# Mutating a minibinder against a putative phage-related repressor

The target is a putative bacteriophage-related transcriptional repressor from Aurantimonadaceae, or possibly one domain of it.

Target sequence: MAPVYAEKLGIDPGWLLYGEEQRERQPIDVPLVSWVSAGKLQQSEGVTPAQIETFVPVSNLPRGDWIALTVAGDSMNRIAPEGSIIIVNRADDALLNDRFYVFAAAGGEATFKQWRSDPRPMLRPYSTNLDHLAIPAAADEYYVVGRVRRIITDV

Starting minibinder: QLEEELEKAEKKARKYAKYQGRQMADKNNGDPEAIKEAISEAISLYEKLLKELKEEIKKKAKKKKKQ

Modelled complex:
Amino acid sequence: MAPVYAEKLGIDPGWLLYGEEQRERQPIDVPLVSWVSAGKLQQSEGVTPAQIETFVPVSNLPRGDWIALTVAGDSMNRIAPEGSIIIVNRADDALLNDRFYVFAAAGGEATFKQWRSDPRPMLRPYSTNLDHLAIPAAADEYYVVGRVRRIITDV
Amino acid sequence: QLEEELEKAEKKARKYAKYQGRQMADKNNGDPEAIKEAISEAISLYEKLLKELKEEIKKKAKKKKKQ
């Protein structure tokens, strides 16, 4: 019975028998959400079907709570030019210096920045456009939506 | 055009159910019984979501005909 249902959904039956190894060989369809939707996700709430614009197939993702967003603007263009797809693990909210995250402020849209702990906690642009200013972490009640672990750029 | 909307709805329901099922299995660190439950719940979610999306498509088609 389980193998028949697994085939109906396109779940690899080997996942039932061999676990994590088989799982990582198949692409995962990661939900692509808007920046507005990403900013409304609470830590305990999952993505709803209405929030999903489409799915992005991504290979070799470990366990996690994955979402995708399309980069708008050039504040992060040294690593993710405009139009790039960022793959974000919502289960990873540990802030490490120099790493990249999606943050949200209360009532605000989500934003993609580099976390910097020195000289003070800040959300830093990573851009060739020097007009973008770092945002002090204390400037709002920011929370971590998730850590960016993959960037997909079409050139 | 109606058939294209229904096909998109089926694909969305299937992908969302798989996504949720994988998340449920991930919470239990690959335990085989939890994986079986995650698959069963994903199938139930697929059927529920597909029904809801089909109803929404039919509602929109009715509104267009009245206009």
């Amino acid at each position: 019975m389980a193998p028949v249902y697994a085939e109906k959904l396109g779940i690899d039956p080997g996942w039932l028998l061999y676990g994590e190894e088989q799982r990582e060989r198949q692409p995962i369809d990661v939900p692509l959400v808007s920046w507005v939707s990403a900013g409304k996700l609470q830590q305990s709430e999952g993505v709803t079907p209405a929030q999903i614009e489409t799915f992005v197939p991504v290979s070799n993702l470990p366990r996690g709570d994955w979402i995708a967003l399309t980069v708008a603007g050039d504040s992060m263009n040294r690593i993710a030019p405009e139009g790039s797809i960022i793959i974000v693990n919502r289960a990873d909210d540990a802030l490490l210096n120099d790493r990249f995250y999606v943050f949200a402020a209360a009532g605000g849209e989500a934003t993609f920045k580099q976390w910097r702990s020195d000289p003070r906690p800040m959300l830093r642009p990573y851009s060739t456009n020097l007009d973008h200013l770092a945002i002090p972490a204390a400037a709002d009640e920011y929370y971590v939506v998730g850590r960016v672990r993959r960037i997909i750029t079409d050139v | 055009q109606l058939e294209e909307e229904l096909e998109k709805a089926e694909k969305k329901a299937r992908k969302y159910a798989k996504y949720q099922g994988r998340q449920m299995a991930d919470k239990n660190n690959g335990d085989p019984e939890a994986i079986k439950e995650a698959i069963s719940e994903a199938i139930s979610l697929y059927e529920k979501l597909l029904k809801e999306l089909k109803e929404e498509i039919k509602k929109k088609a009715k509104k267009k005909k009245k206009q």

All structures and binding outcomes here are computational predictions, and none has been measured.

## 1. Glu47Leu

Glu47, on the binder's second helix, only grazes the target's Lys8. The Glu47Leu variant's predicted binding parallels that of the reference, meaning the best design so far, which here is the starting one. Leucine finds no steady partner, so the extra hydrophobic surface probably goes unused. Glu47 stays.

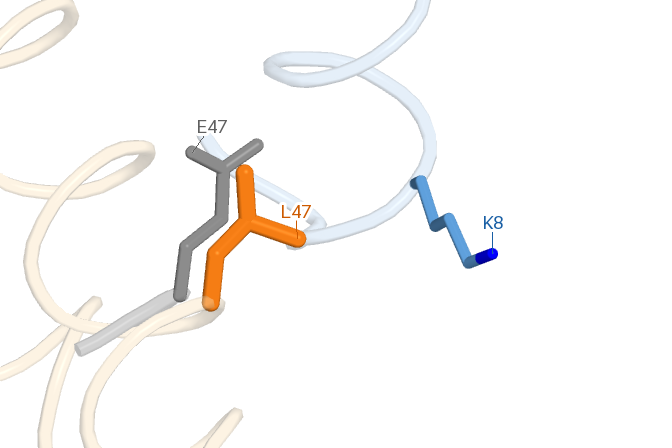
Glu47Leu near the target's Lys8, with the old side chain in gray, the new one in orange and target residues in blue. The close-ups each come from a single predicted structure, whose polar contacts are dashed; the discussion ignores those that don't recur across predictions.

## 2. Ile39Met

On the same helix, Ile39 packs against the target's Ile11 and Leu16. The Ile39Met form is predicted to perform on a par with the reference. Methionine keeps target Leu16 and trades Ile11 for Tyr5 and Pro13, apparently an even exchange. It is not kept.

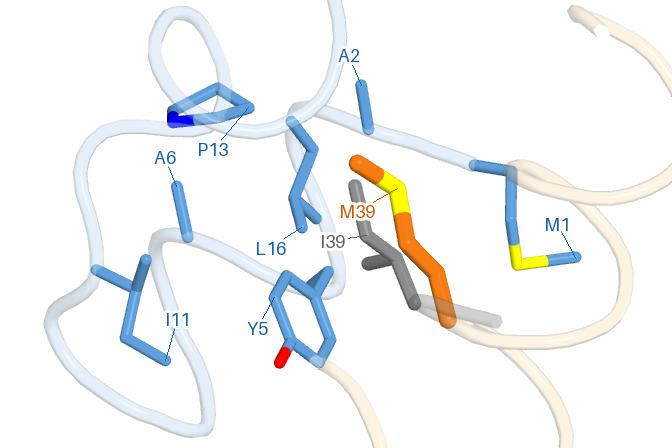
Ile39Met with target residues including Tyr5, Ile11, Pro13 and Leu16.

## 3. Gln23Leu/Ile39Arg

Gln23, on the binder's first helix, rests against and hydrogen-bonds to the target's Asp65, while Ile39 meets target Ile11 and Leu16. Together the mutations improve predicted binding, and this variant becomes the reference.

Leu23 still packs against Asp65, without the hydrogen bond, and Arg39 touches only Leu16. The binder's Tyr19 also switches its hydrogen bond from Asp65 to the backbone of target Val47. That rearrangement may help, but neither mutation can be credited alone.

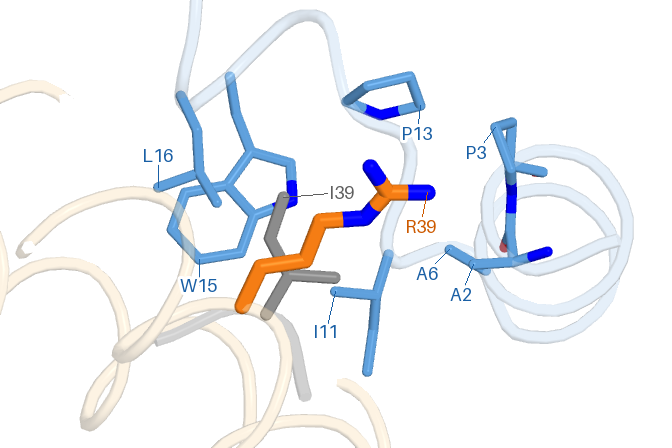
Ile39Arg with target residues including Ile11, Pro13, Trp15 and Leu16.

## 4. Glu47Lys

In the new reference, the binder's Glu47 lies against the target's Tyr5 and hydrogen-bonds to it. The Glu47Lys variant's computed binding roughly matches the reference's. Lysine keeps the packing and loses the hydrogen bond, suggesting that neither that bond nor the sign of the charge matters much. The reference stands.

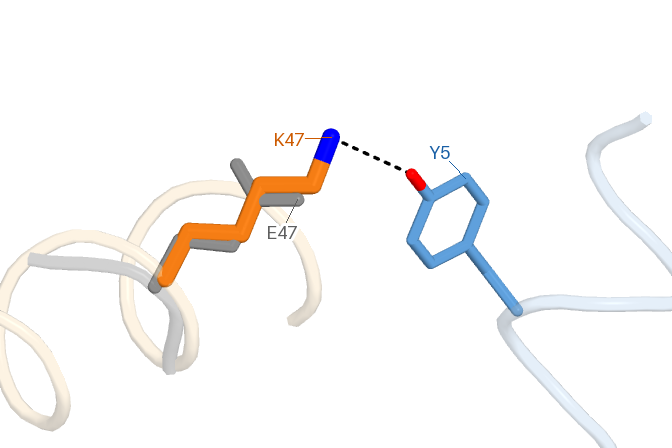
Glu47Lys beside the target's Tyr5.

## 5. Lys12Met

Lys12, on the first helix, packs against the target's Pro49 and hydrogen-bonds to its backbone. The Lys12Met form is predicted to perform better than the reference, and replaces it.

Methionine gives up the hydrogen bond but spreads across target Pro49, Ile52 and Phe55. This patch is nonpolar, and a flexible, uncharged side chain can likely cover it without the cost of pulling a charge out of water.

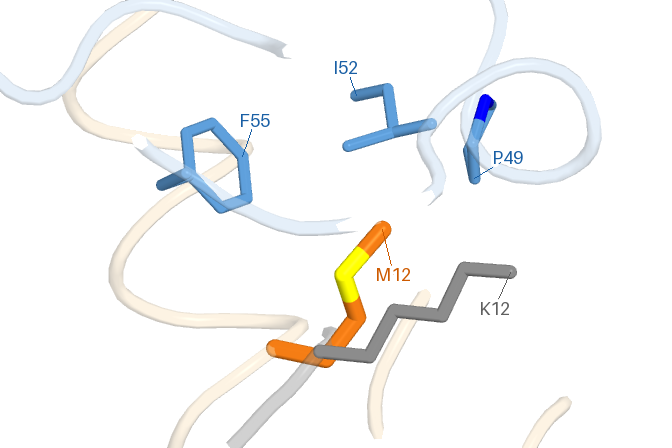
Lys12Met with the target's Pro49, Ile52 and Phe55.

## 6. Arg39Trp

The binder's Arg39 makes only glancing contact with target Leu16. Swapping in tryptophan does essentially nothing to predicted binding. The large ring reaches target Tyr5, Leu9, Ile11, Trp15 and Leu16, and the binder shifts its pose. The added contacts do not explain the flat result, and Arg39 stays.

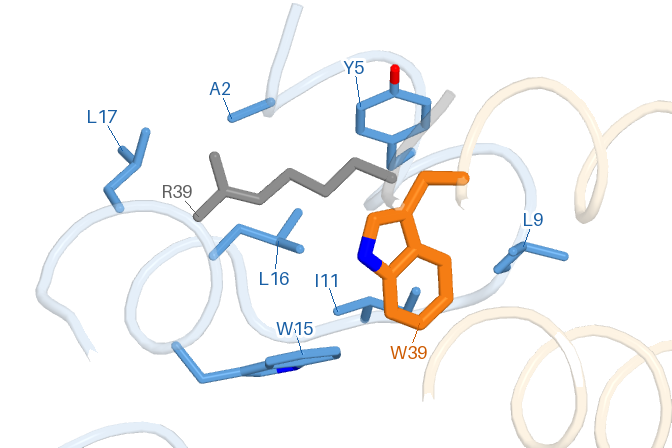
Arg39Trp with target residues including Tyr5, Leu9, Ile11, Trp15 and Leu16.

## 7. Lys15Gln/Lys18Met

On the first helix, Lys15 packs against the target's Asp29 and Phe55, and Lys18 just brushes target Trp15. This variant's modelled binding parallels the reference's. Gln15 keeps both partners and adds a hydrogen bond to Asp29, while Met18 settles against Trp15. These gains may merely offset the loss of positive charge near Asp29. Neither mutation is kept.

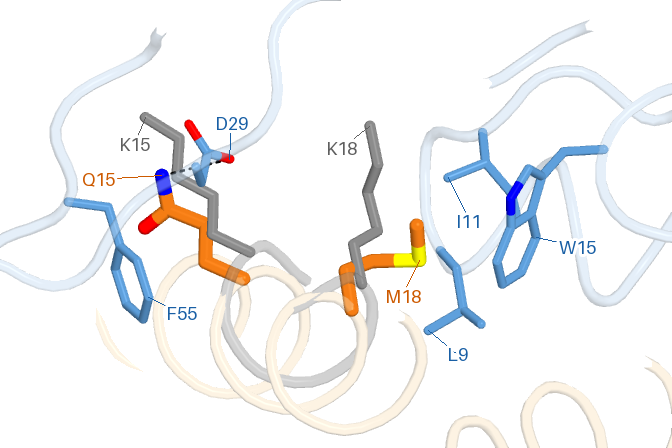
Lys15Gln/Lys18Met with the target's Leu9, Ile11, Trp15, Asp29 and Phe55.

## 8. Arg14Phe/Lys15Trp/Asn29Asp

The binder's Arg14 has no steady partner, and Lys15 lies against target Asp29 and Phe55. Asn29, in the loop between the binder's helices, hydrogen-bonds through its backbone to target Arg63. The triple mutant is predicted to perform far worse than the reference and is dropped.

Phe14 picks up target Leu9 and Gly10, and the other two positions keep their partners. However, the pose shifts and the binder's Met12 loses target Pro49. The bulky rings may push the first helix out of place, though no single mutation is isolated.

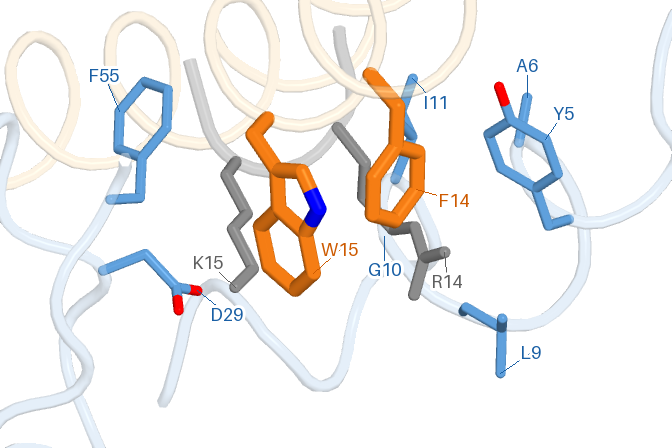
Arg14Phe and Lys15Trp with target residues including Leu9, Gly10, Asp29 and Phe55.

## 9. Leu23Phe/Tyr46Ser

Leu23 packs against target Asp65, and Tyr46, on the second helix, skims target Ile11. This pair reduces predicted binding and is set aside.

Phe23 extends to target Glu45 and Gly46, while Ser46 hardly reaches target Leu9. The binder moves: its Met12 leaves target Pro49 and Ile52, and its Tyr16 loses a hydrogen bond to the backbone of target Val47. Those losses plausibly outweigh the new contacts, whichever mutation causes them.

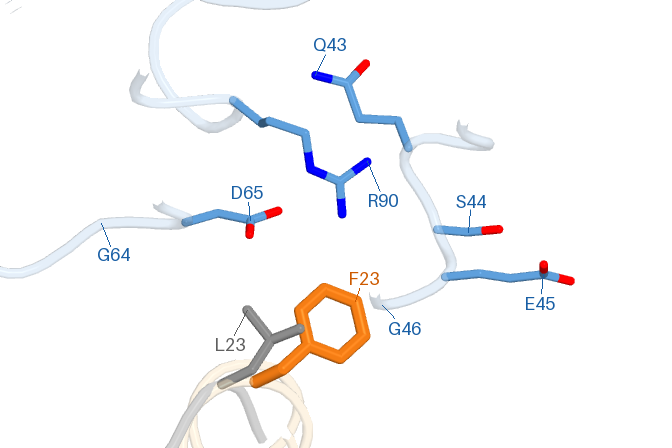
Leu23Phe with target residues including Glu45, Gly46 and Asp65.

## 10. Arg14Ala/Arg22Asn/Ile43Leu

The binder's Arg14 has no stable contact, and Ile43 grazes target Ala2 and Leu9. Arg22 packs against target Ile28 but sits near the like-charged Arg23. In the prediction, this variant underperforms the reference, so it is not kept.

Ala14 makes only faint contact, Asn22 hydrogen-bonds to target Trp15, and Leu43 meets target Ile11 and Leu16. The arginine pairing is gone, but binder Asp26 now approaches another like charge, target Glu20, and Met12 again loses Pro49. Either could contribute to the decline.

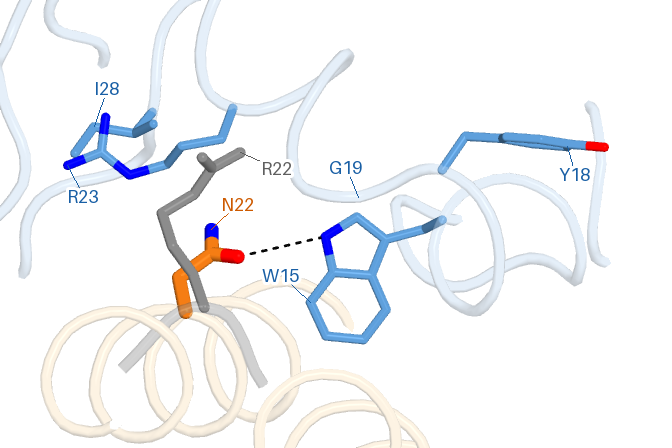
Arg22Asn with the target's Trp15, Tyr18, Gly19, Arg23 and Ile28.

## 11. Met12Phe/Ile35Val/Lys36Glu

Met12 covers the target's Pro49, Ile52 and Phe55, while Ile35 and Lys36, on the second helix, have no steady partners. This form is computed to perform better than the reference, and all three mutations carry forward.

Phe12 covers the same patch, Val35 meets target Tyr18, and Glu36 makes no lasting contact. A rigid aromatic ring may fit the nonpolar patch more snugly than methionine, but the gain belongs to the set as a whole.

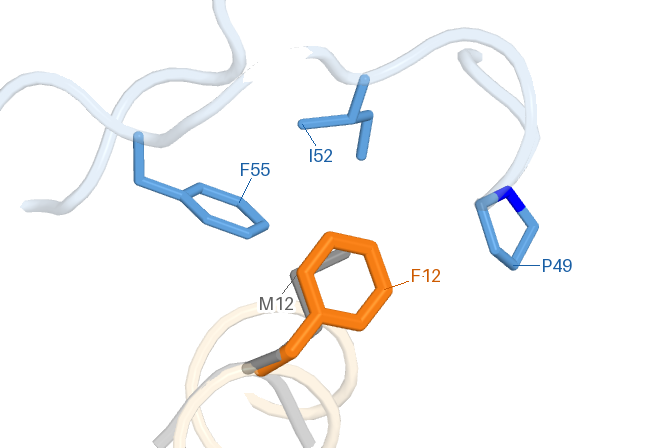
Met12Phe with the target's Pro49, Ile52 and Phe55.

## 12. Phe12Asp/Arg22Gln/Ile43Phe

Phe12 sits on the target's Pro49, Ile52 and Phe55. Arg22 lies by target Ile28 and Arg23, and Ile43 packs against target Tyr5 and Leu9. These mutations sharply reduce predicted binding and are discarded.

Gln22 meets target Trp15 and Phe43 adds target Lys8, but Asp12 holds no steady contact. The pose shifts, and binder Leu49 also comes off target Pro49. A short, charged side chain facing a nonpolar patch is the likeliest cause, though it is not tested alone.

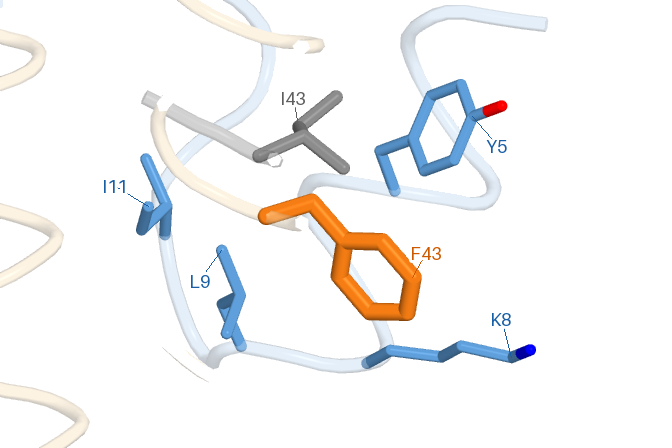
Ile43Phe with the target's Tyr5, Lys8, Leu9 and Ile11.

## 13. Gln1Ser/Ser40Lys

Neither Gln1, at the binder's N-terminus, nor Ser40, on its second helix, steadily touches the target. The variant's predicted binding is level with the reference's. The replacements find no partners either, which probably explains the result. Neither is kept.

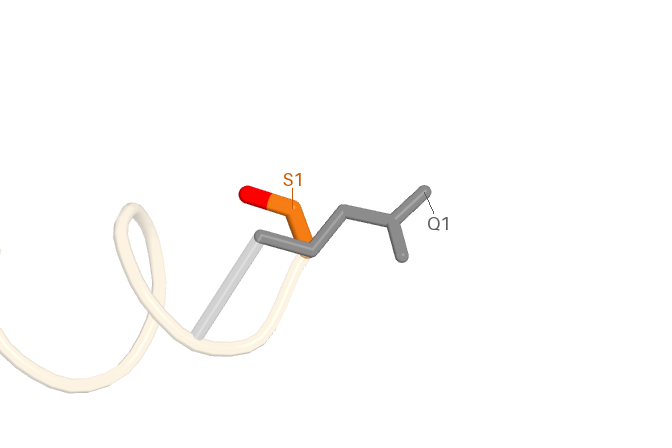
Gln1Ser, with no target residue close enough to be drawn.

## 14. Arg39Lys

The binder's Arg39 rests against target Leu16. The Arg39Lys form is expected to perform on a par with the reference. Lysine keeps both the charge and the contact, fitting the picture of a tolerant position. Arg39 remains.

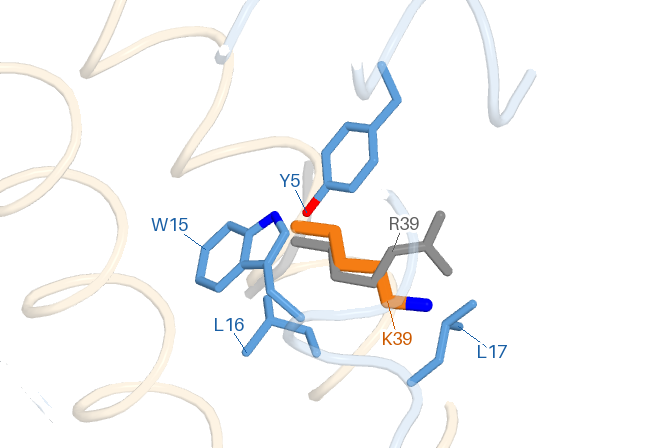
Arg39Lys with the target's Tyr5, Trp15, Leu16 and Leu17.

## 15. Ser40Lys

The binder's Ser40, which has no steady target contact, now changes alone. Predicted binding is essentially unaffected. Lysine also stays clear of the target, so its charge presumably has little to act on. The reference is unchanged.

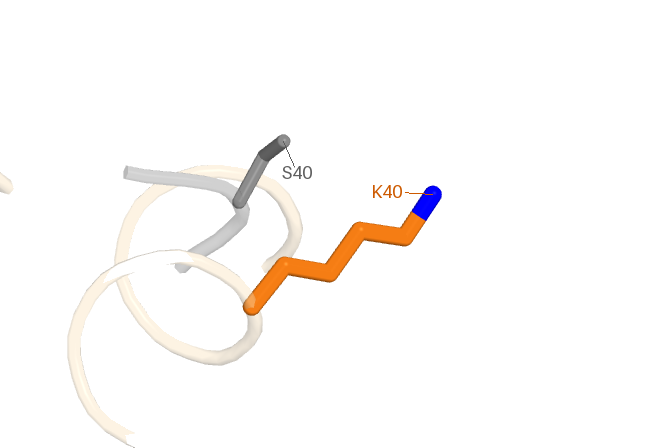
Ser40Lys, with no target residue near enough to be shown.

## 16. Phe12Asn/Lys15Glu/Tyr46Leu

Phe12 covers target Pro49, Ile52 and Phe55, Lys15 meets target Asp29 and Phe55, and Tyr46 packs against target Leu9. This variant's predicted binding falls far short of the reference's, and it is dropped.

The model cannot place the binder with confidence, so no new contacts can be read. Chemistry suggests that asparagine covers the nonpolar patch poorly and that glutamate repels Asp29, but the three effects cannot be separated.

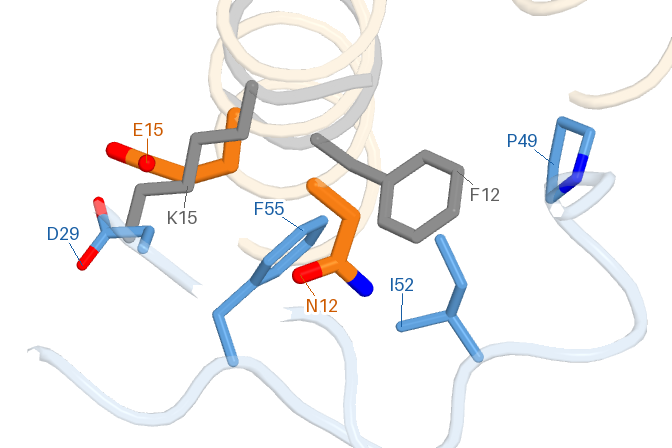
Phe12Asn and Lys15Glu with the target's Asp29, Pro49, Ile52 and Phe55.

## 17. Lys66Asn

Lys66, near the binder's C-terminus, has no steady target partner. The Lys66Asn form is predicted to perform about as well as the reference. Asparagine has no partner either, probably because this end lies away from the interface. Lys66 stays.

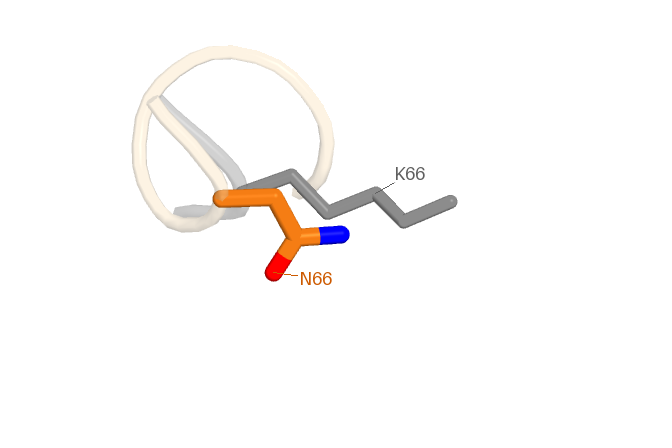
Lys66Asn, with no target residue close enough to appear.

## 18. Gln20Arg/Asp26Gln

On the first helix, Gln20 hydrogen-bonds to the backbone of target Val47. Asp26 forms a salt bridge with target Arg23, packs against Arg63 and hydrogen-bonds to the Gly64 backbone. Changing both does essentially nothing to predicted binding.

Arg20 bonds to the backbone of target Glu45 instead, and Gln26 keeps Arg63 and Gly64 but loses the salt bridge. That bridge may be worth little, or new packing elsewhere, such as binder Arg22 against target Trp15, may compensate. The pair is not kept.

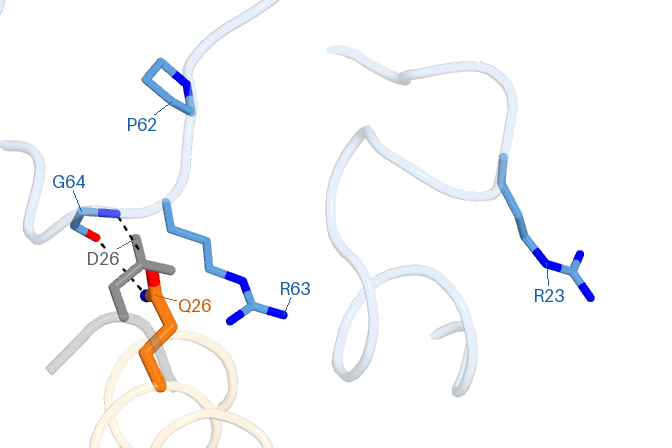
Asp26Gln with the target's Arg23, Pro62, Arg63 and Gly64.

## The final design

The best design overall is variant 11, which differs from the start by Lys12Phe/Gln23Leu/Ile35Val/Lys36Glu/Ile39Arg. It is predicted to bind far better than the starting design, with a confidently modelled interface.

Final sequence: QLEEELEKAEKFARKYAKYQGRLMADKNNGDPEAVEEARSEAISLYEKLLKELKEEIKKKAKKKKKQ

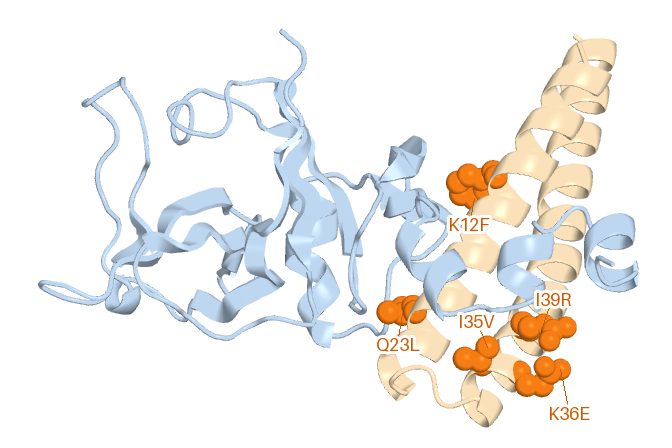
The final complex, with the target in pale blue, the binder in pale orange and the side chains that differ from the start as orange spheres.

## What this target wants from a binder

Above all, the predictions favor a sizable hydrophobic side chain, methionine or phenylalanine, at binder position 12, covering the target's Pro49, Ile52 and Phe55. Binder Tyr16 and Leu49 share this patch, and every variant with poorer predicted binding either loses position 12's contact with Pro49 or cannot be placed at all.

Along the first helix, the favored design uses Tyr16, Tyr19 and Gln20 to hydrogen-bond to the target's Val47 backbone. It places lysine at 15 against target Asp29 and Phe55, leucine at 23 against target Asp65, and a polar residue at 26 by target Arg63 and Gly64. On the second helix, Val35, Ala42, Ile43 and Tyr46 supply nonpolar packing against the target's Tyr18, Trp15, Tyr5 and Leu9. Binder position 39 accepts varied side chains, and the changes tried at 1, 40, 47 and 66 make little difference.

The predictions argue against small polar or acidic residues at binder position 12, glutamate at 15, and added aromatic bulk at 14, 15 or 23, although each warning comes from combined mutations. They favor keeping the first helix seated on the Pro49 patch over collecting extra contacts elsewhere.